The target is the antitoxin Xre/MbcA/ParS-like toxin-binding domain-containing protein of Variovorax sp. Sphag1AA, or possibly one domain of it: MSSYLPPSHQILNAARDASGGDIARAMRWYRTEPIVALEFKTAERLVAEGRAGDVLRAMSFLEVGLGR

The starting binder is an antibody Fv: VH: QVQLQESGPGLVKPSETLSLTCSISGVSVSSLLSSWIRQSPGKGLEWIGYIYNTEIINYNPSLKSRLTISVDTSKNQFSLKITSVTAADTAVYYCASKLVAIGSPDEYWGQGTPVTVSS VL: EIVLTQSPATLSVSPGGRASLSCRASQSIGDVLSWYQQKPGQAPRLVIYGASFRATDISPRFSGSRSGTDFNLTISRMQSGDFAVYFCQQTYNPHLTFGQGTKLEIK

Predicted complex (target, then binder):
């Protein structure tokens, strides 16, 4: 884990890995998908609020699509 | 293939409790954000409430005092109860679920079940 | 409560034509807006999410856009299956709301 990546890059890298390497899909999720457990806020909003840690913790419980 | 199906009585008397169940196949209810939505000619689509990961429940504030949403993981079902119903609760009721996964836009809807509140 | 106001209430378009539907949010919601299509006797179907992204298997004839709190759904080269009622929905906060709908009918 890169210790000096900006929080947004850490989250997008994790989302890309969870999306099978699809960065466009990860970016759409980051900007537009509400995170239910975090007050329906998008990852982008939560990062802007200084809550990137909450996003990373929530991502550890998210499932990759039905094909997995 | 994921499928949702509403079930319950189509006719409910005023002041009684409306009770509906949504049966889910093809995916675990624990993997879903699951919602109840209703539609009436006068009000269009109205979100009722949702449950996420069997624990997080949120209700439409205008209906909150009369609502219960619950899940039964052993039957792979989630349910809606509305107490003290009136004619204003007459609607088609839909269950709908969204997969809680990064980058998945997939939504699944039941066919809808009409419920009439009539004396 | 975030109110979504759709206009027009009814829009008449000839087959092959172009439709433009509007949804205005009562406050800023970023891009967190979806468009649903509903045909008679059917459940709503997601067509656009995140203001501008097409859902699975949705024709490129559908496009969405945002300017501030104003959102538009555009359908080009209208086909028979496109005549339906369209709803916008926001999921910006936990109190989810829908617009009242626009009926898109044959002129």
């Amino acid at each position: 884990m890169s210790s000096y990546l900006p929080p947004s890059h850490q989250i997008l890298n994790a989302a890309r890995d969870a999306s099978g390497g699809d960065i466009a899909r990860a970016m759409r999720w980051y900007r537009t998908e509400p995170i239910v457990a975090l007050e329906f806020k998008t990852a982008e909003r939560l990062v802007a609020e200084g809550r990137a840690g909450d996003v990373l913790r929530a991502m550890s419980f998210l499932e990759v699509g039905l094909g997995r | 293939q994921v499928q949702l199906q509403e079930s319950g009585p189509g006719l409910v008397k005023p002041s009684e409790t409306l009770s509906l169940t949504c049966s889910i196949s093809g995916v675990s209810v624990s993997s879903l954000l699951s919602s109840w939505i209703r539609q009436s000619p006068g009000k269009g689509l109205e979100w009722i409430g949702y449950i996420y990961n069997t624990e997080i429940i949120n209700y439409n504030p205008s209906l909150k005092s009369r609502l219960t949403i619950s899940v039964d993981t052993s039957k792979n079902q989630f349910s809606l109860k509305i107490t003290s119903v009136t004619a204003a609760d007459t609607a088609v009721y839909y269950c709908a679920s969204k997969l809680v996964a990064i980058g998945s836009p997939d939504e699944y809807w039941g066919q809808g079940t009409p419920v009439t509140v009539s004396s | 409560e975030i109110v979504l106001t759709q206009s027009p209430a009814t829009l008449s378009v000839s087959p092959g034509g172009r439709a433009s539907l509007s949804c205005r949010a009562s406050q800023s919601i970023g891009d967190v807006l979806s468009w649903y299509q509903q045909k008679p006797g059917q459940a709503p179907r997601l067509v656009i999410y995140g203001a501008s992204f097409r859902a699975t298997d949705i024709s490129p004839r559908f496009s969405g856009s945002r300017s501030g709190t104003d959102f538009n759904l555009t359908i080009s080269r209208m086909q028979s299956g496109d005549f339906a009622v369209y709803f916008c929905q926001q999921t910006y906060n936990p109190h989810l709301t829908f617009g009242q709908g626009t009926k898109l009918e044959i002129k």

Binder residues always carry the label VH or VL, and unlabelled residues are the target's. Numbering is sequential along each chain. All structures and binding outcomes here are computed predictions, not measurements.

The site combines a helical patch (A15, A18, W29, M59, L62), a loop running from E33 to T42, and the arginines R25, R28, R31 and R45. Initially, VH I102 rests on the patch, while VH Y50 and Y52 and VL P94 and L96 gather around the loop's V36 and F40. Salt bridges join VH K98 to E33 and VL D31 to R31. Each variant is made from the parent, the best design so far.

The first variant changes Y to F at position 49 of VL, in the framework. The prediction suggests unchanged binding. Without its hydroxyl, the ring gives up a hydrogen bond to R28 and only grazes that residue, so the bond seems dispensable. The parent stays.

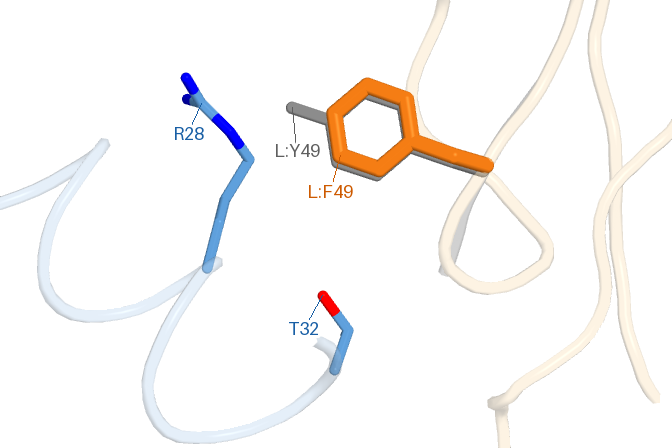
Y to F at VL position 49 beside R28 and T32, with the old side chain gray, the new one orange and target residues blue. The close-ups each come from a single predicted structure, whose polar contacts are dashed; only those that persist from model to model count as bonds in the text.

Where VH takes Y to F at position 52 and G to D at 103, and VL takes Y to V at 92, predicted affinity falls steeply. In the parent, these positions respectively pack on V36, hydrogen-bond through the backbone to R25, and both bond to and pack on R45. The variant cannot be placed reliably, so the cause is unclear. It is dropped.

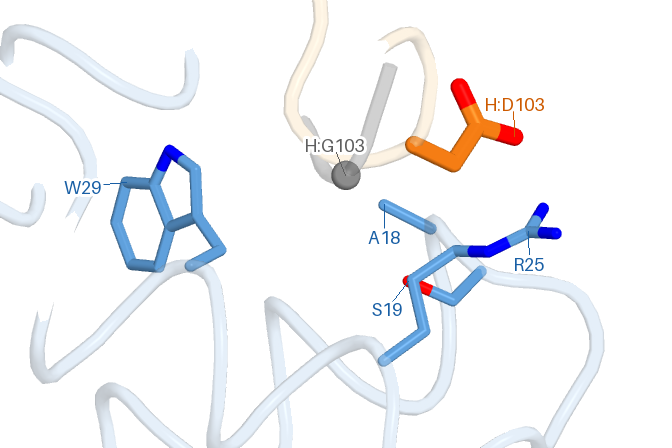
G to D at VH position 103, with A18, S19, R25 and W29.

Pairing S to R at position 31 of VH with Y to F at 49 of VL gives a stronger predicted binder than the parent. VL F49 now packs on R28, and VH L33 reaches F40. Since the VL mutation alone was neutral, the CDR-H1 arginine probably makes the difference, although its faint touch on G65, where serine had no steady contact, hardly explains why. Both mutations carry forward.

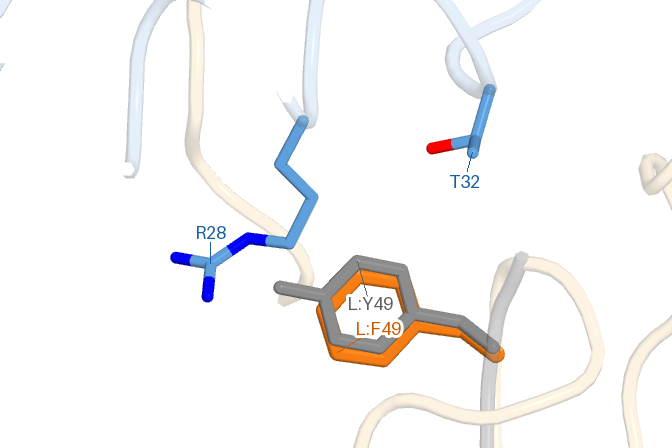
Y to F at VL position 49, with R28 and T32.

For K to E at position 98 of VH with T to S at 91 of VL, we'd expect much weaker binding. No dependable pose emerges. Plausibly, replacing the salt-bridging lysine sets one negative charge against another at E33, but serine also lacks the methyl of the threonine that packed on F40. Neither is kept.

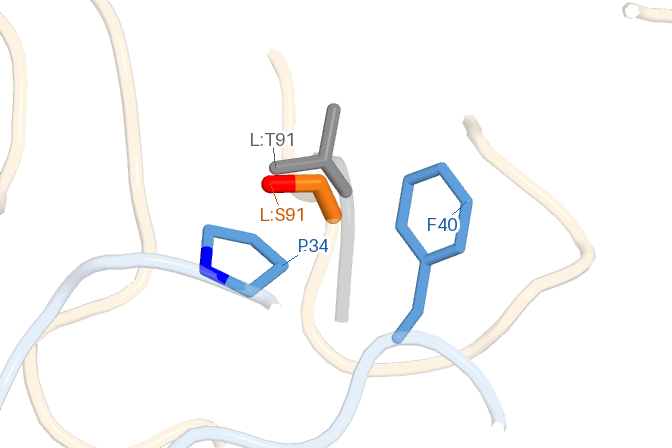
T to S at VL position 91, with P34 and F40.

Next come Y to F at position 50 of VH, and G to T at 50 and Y to R at 92 of VL, a combination predicted to underperform the parent. VH F50 adds V36 to its F40 contact, and VL T50 packs on R28 and T32. However, VL R92 leaves R45, perhaps repelled by the like charge. The pose shifts, costing the VL D31 salt bridge and the packing of VH L33. The parent remains.

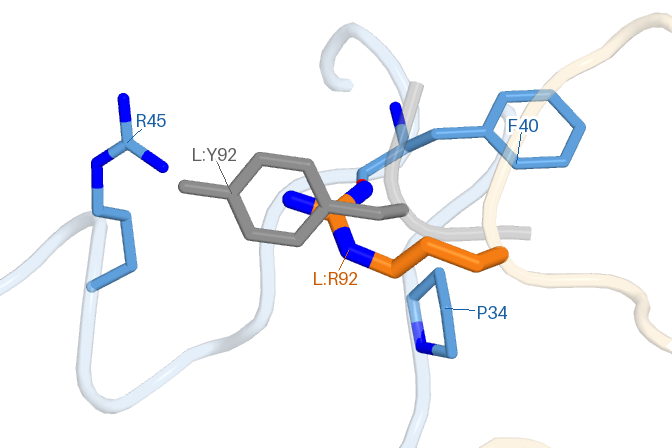
Y to R at VL position 92, with P34, F40 and R45.

Modelling D to I at position 31 and Y to T at 92, both in VL, suggests far poorer binding. Isoleucine lies against R31 but cannot pair with its charge, and the short threonine only brushes R45. Two arginines lose polar partners together, which may explain the size of the drop. The variant is discarded.

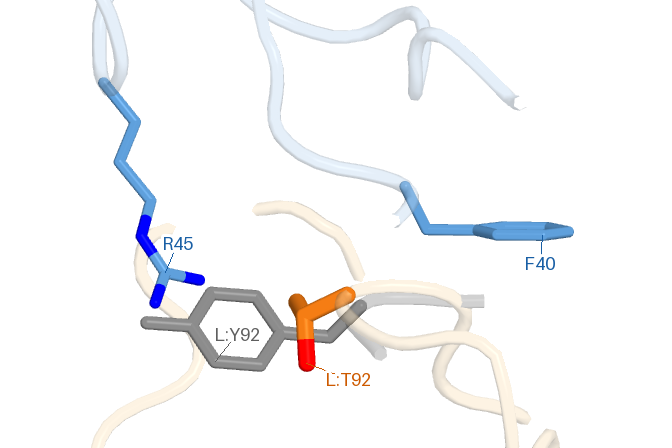
Y to T at VL position 92, with F40 and R45.

With A to W at position 101 and G to Y at 103 of VH, plus T to V at 91 of VL, computed affinity declines. VH W101 trades L66 for I35, A58 and L62, VH Y103 trades the R25 bond for packing on W29, and VL V91 moves from F40 to P34. Meanwhile VH I102 loses W29 and M59, as though its bulky new neighbors crowd it out. None is retained.

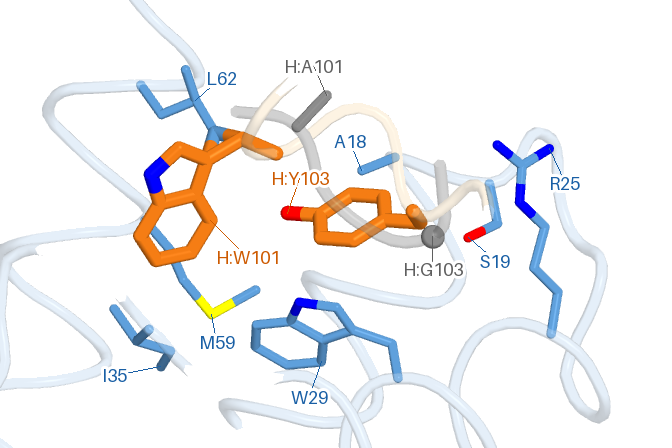
G to Y at VH position 103 and A to W at 101, with A18, S19, R25, W29, I35, M59 and L62.

The variant with V to E at position 32 of VL is predicted to bind more tightly than the parent. Valine packed on P34, whereas the longer glutamate lies along T42 and forms a salt bridge with R45. That charge pair apparently outweighs the packing lost at VH L33 and VL T91, perhaps helped by VH Y50 and V100 gaining V36. This becomes the parent.

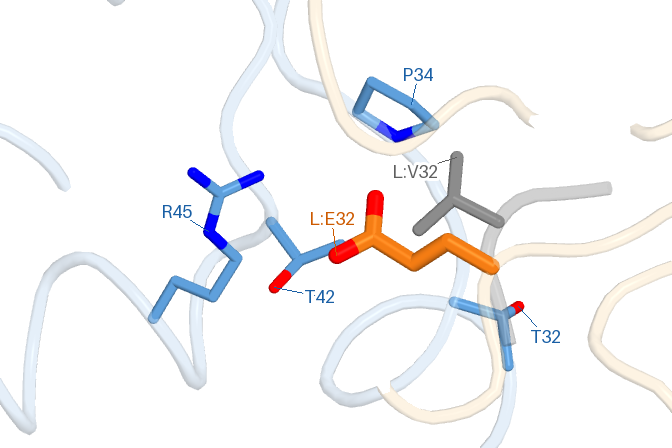
V to E at VL position 32, with T32, P34, T42 and R45.

For S to D at position 104 of VH, we'd expect binding on par with the parent's. Serine skims R25 and E33, and aspartate skims E33 and G67. The new charge finds no partner in this model, and the parent is unchanged.

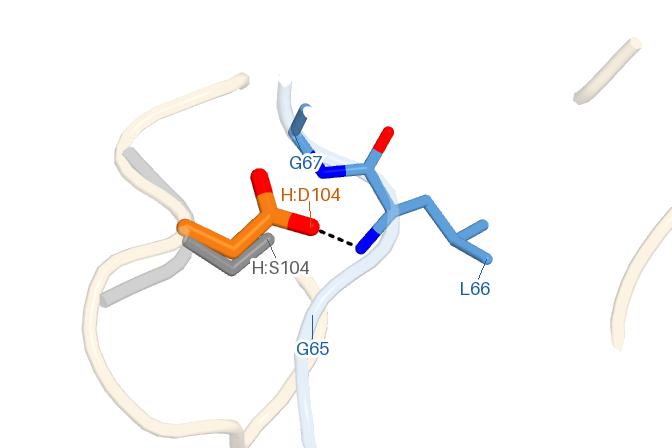
S to D at VH position 104, with G65, L66 and G67.

A variant carrying A to I at position 101, I to F at 102 and P to Y at 105, all in CDR-H3 of VH, trails the parent in predicted binding. VH I101 adds G65, and VH Y105 gains a hydrogen bond to T32. But VH F102, while reaching S19, loses M59 and a backbone bond to G65, and VH G103 releases R25. The enlarged loop may fit less well, and is not kept.

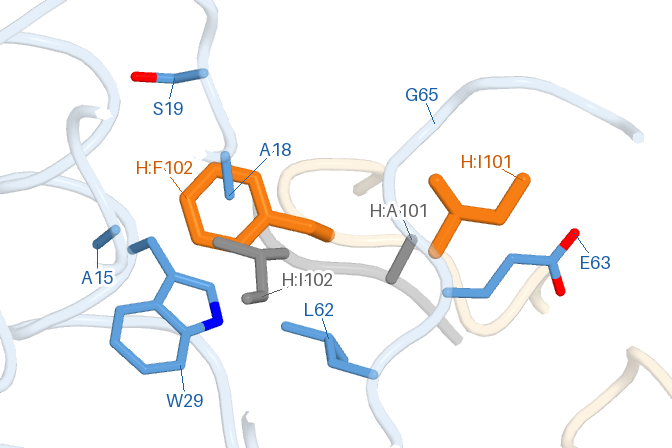
I to F at VH position 102 and A to I at 101, with A15, A18, S19, W29, L62, E63 and G65.

When K to R at position 98 and S to D at 104 of VH join N to L at 93 of VL, predicted affinity climbs. VH R98 preserves the bridge to E33, and VL L93, like the asparagine, scarcely meets F40. VH D104 now bridges both R25 and R28, though VH G103 loses its R25 bond. The aspartate alone gained nothing, so its new pairing may depend on the accompanying mutations. All three carry forward.

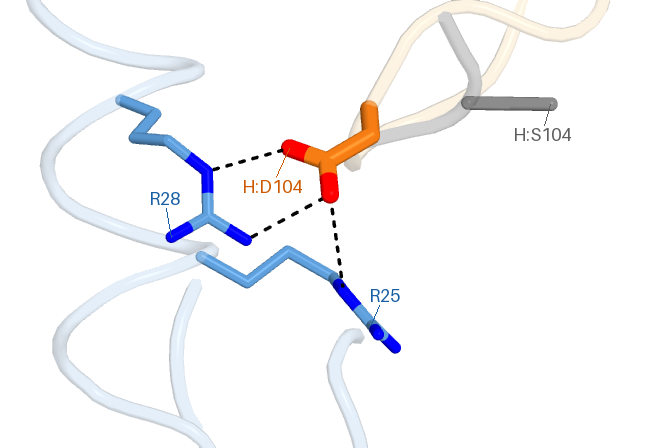
S to D at VH position 104, with R25 and R28.

Changing T to Y at position 91, Y to W at 92 and L to Y at 93 of VL yields a binder predicted to be comparable to the parent. VL Y91 gains a hydrogen bond to the T32 backbone and packs on P34, while VL Y93 has no lasting contact. VL W92 keeps the tyrosine's packing and backbone bond to R45, suggesting either large ring serves. The parent stands.

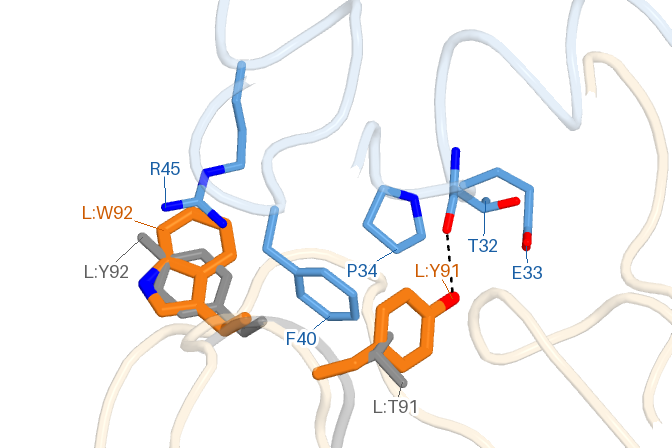
T to Y at VL position 91 and Y to W at 92, with T32, E33, P34, F40 and R45.

For Y to V at position 50 of VH, binding is expected to be far weaker. Valine still touches F40, but VH I56 and V100 both lose V36, which VH L33 picks up. The large ring probably fills space and supports neighboring contacts as valine cannot. Tyrosine stays.

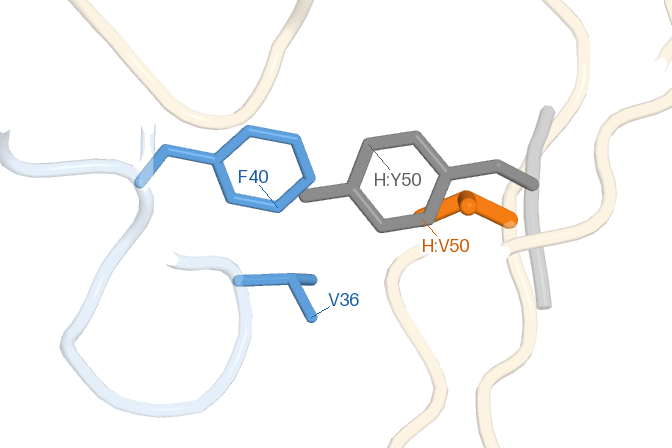
Y to V at VH position 50, with V36 and F40.

Combining I to M at position 102 of VH with F to S at 49 and L to F at 96 of VL leaves predicted binding far behind the parent's. VH M102 holds A15, A18 and W29 but loses M59 and L62. VL S49 swaps packing on R28 for a hydrogen bond, and VL F96 still meets F40. Lost nonpolar packing is a plausible cause, and the variant is dropped.

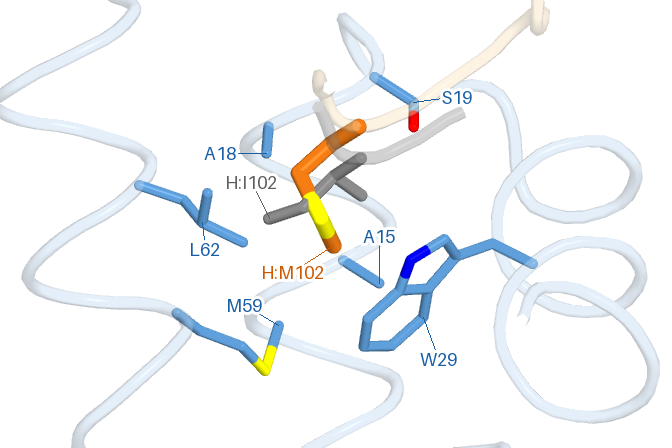
I to M at VH position 102, with A15, A18, S19, W29, M59 and L62.

Modelling D to E at position 104 of VH, with E to V at 32 and T to L at 91 of VL, suggests much poorer binding. VH E104 keeps both salt bridges and VL L91 packs on F40, but VL V32 forfeits the bridge to R45. VL Y92 also loses its bond to R45, and VL F49 leaves R28. The reversal at VL position 32 likely contributes, given the earlier single mutation. The parent is retained.

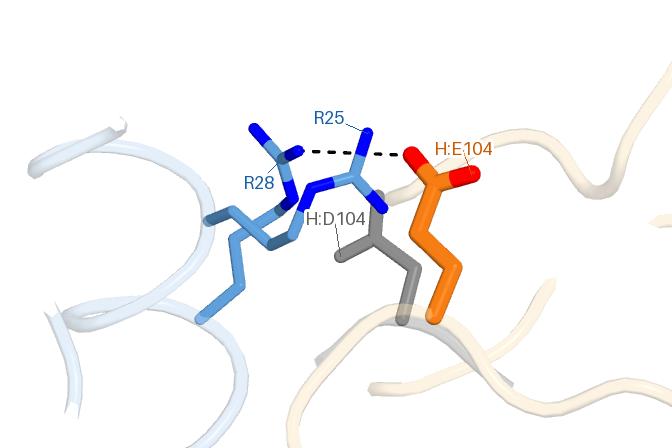
D to E at VH position 104, with R25 and R28.

The best design therefore carries R31, R98 and D104 in VH and E32, F49 and L93 in VL. Its interface is confidently modelled, and it is predicted to bind far better than the start: VH: QVQLQESGPGLVKPSETLSLTCSISGVSVSRLLSSWIRQSPGKGLEWIGYIYNTEIINYNPSLKSRLTISVDTSKNQFSLKITSVTAADTAVYYCASRLVAIGDPDEYWGQGTPVTVSS VL: EIVLTQSPATLSVSPGGRASLSCRASQSIGDELSWYQQKPGQAPRLVIFGASFRATDISPRFSGSRSGTDFNLTISRMQSGDFAVYFCQQTYLPHLTFGQGTKLEIK

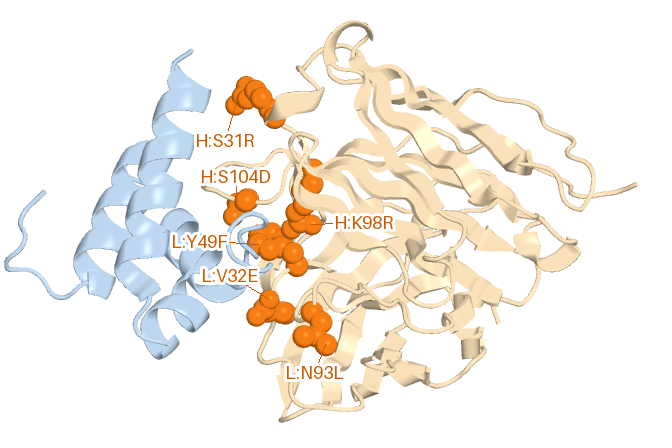
The final complex, with the target pale blue, the binder pale orange and side chains that differ from the start as orange spheres.

For this target, the predictions favor complementary charges around well-fitted nonpolar contacts. The arginines suit acidic partners: VL E32 for R45, the clearest single gain, VL D31 for R31, and, in the final combination, VH D104 for R25 and R28. E33 suits a basic residue at VH position 98. The helical patch is best served, among the residues tried, by VH I102 with small neighbors. Large aromatic rings are favored at VH position 50 against F40, VL position 49 against R28, and VL position 92 against R45.

The predictions argue against shrinking VH Y50 to valine. More tentatively, since these mutations came in groups, they discourage removing or reversing paired charges, replacing the ring at VL position 92 with a small or basic residue, and loading the tip of CDR-H3 with bulk.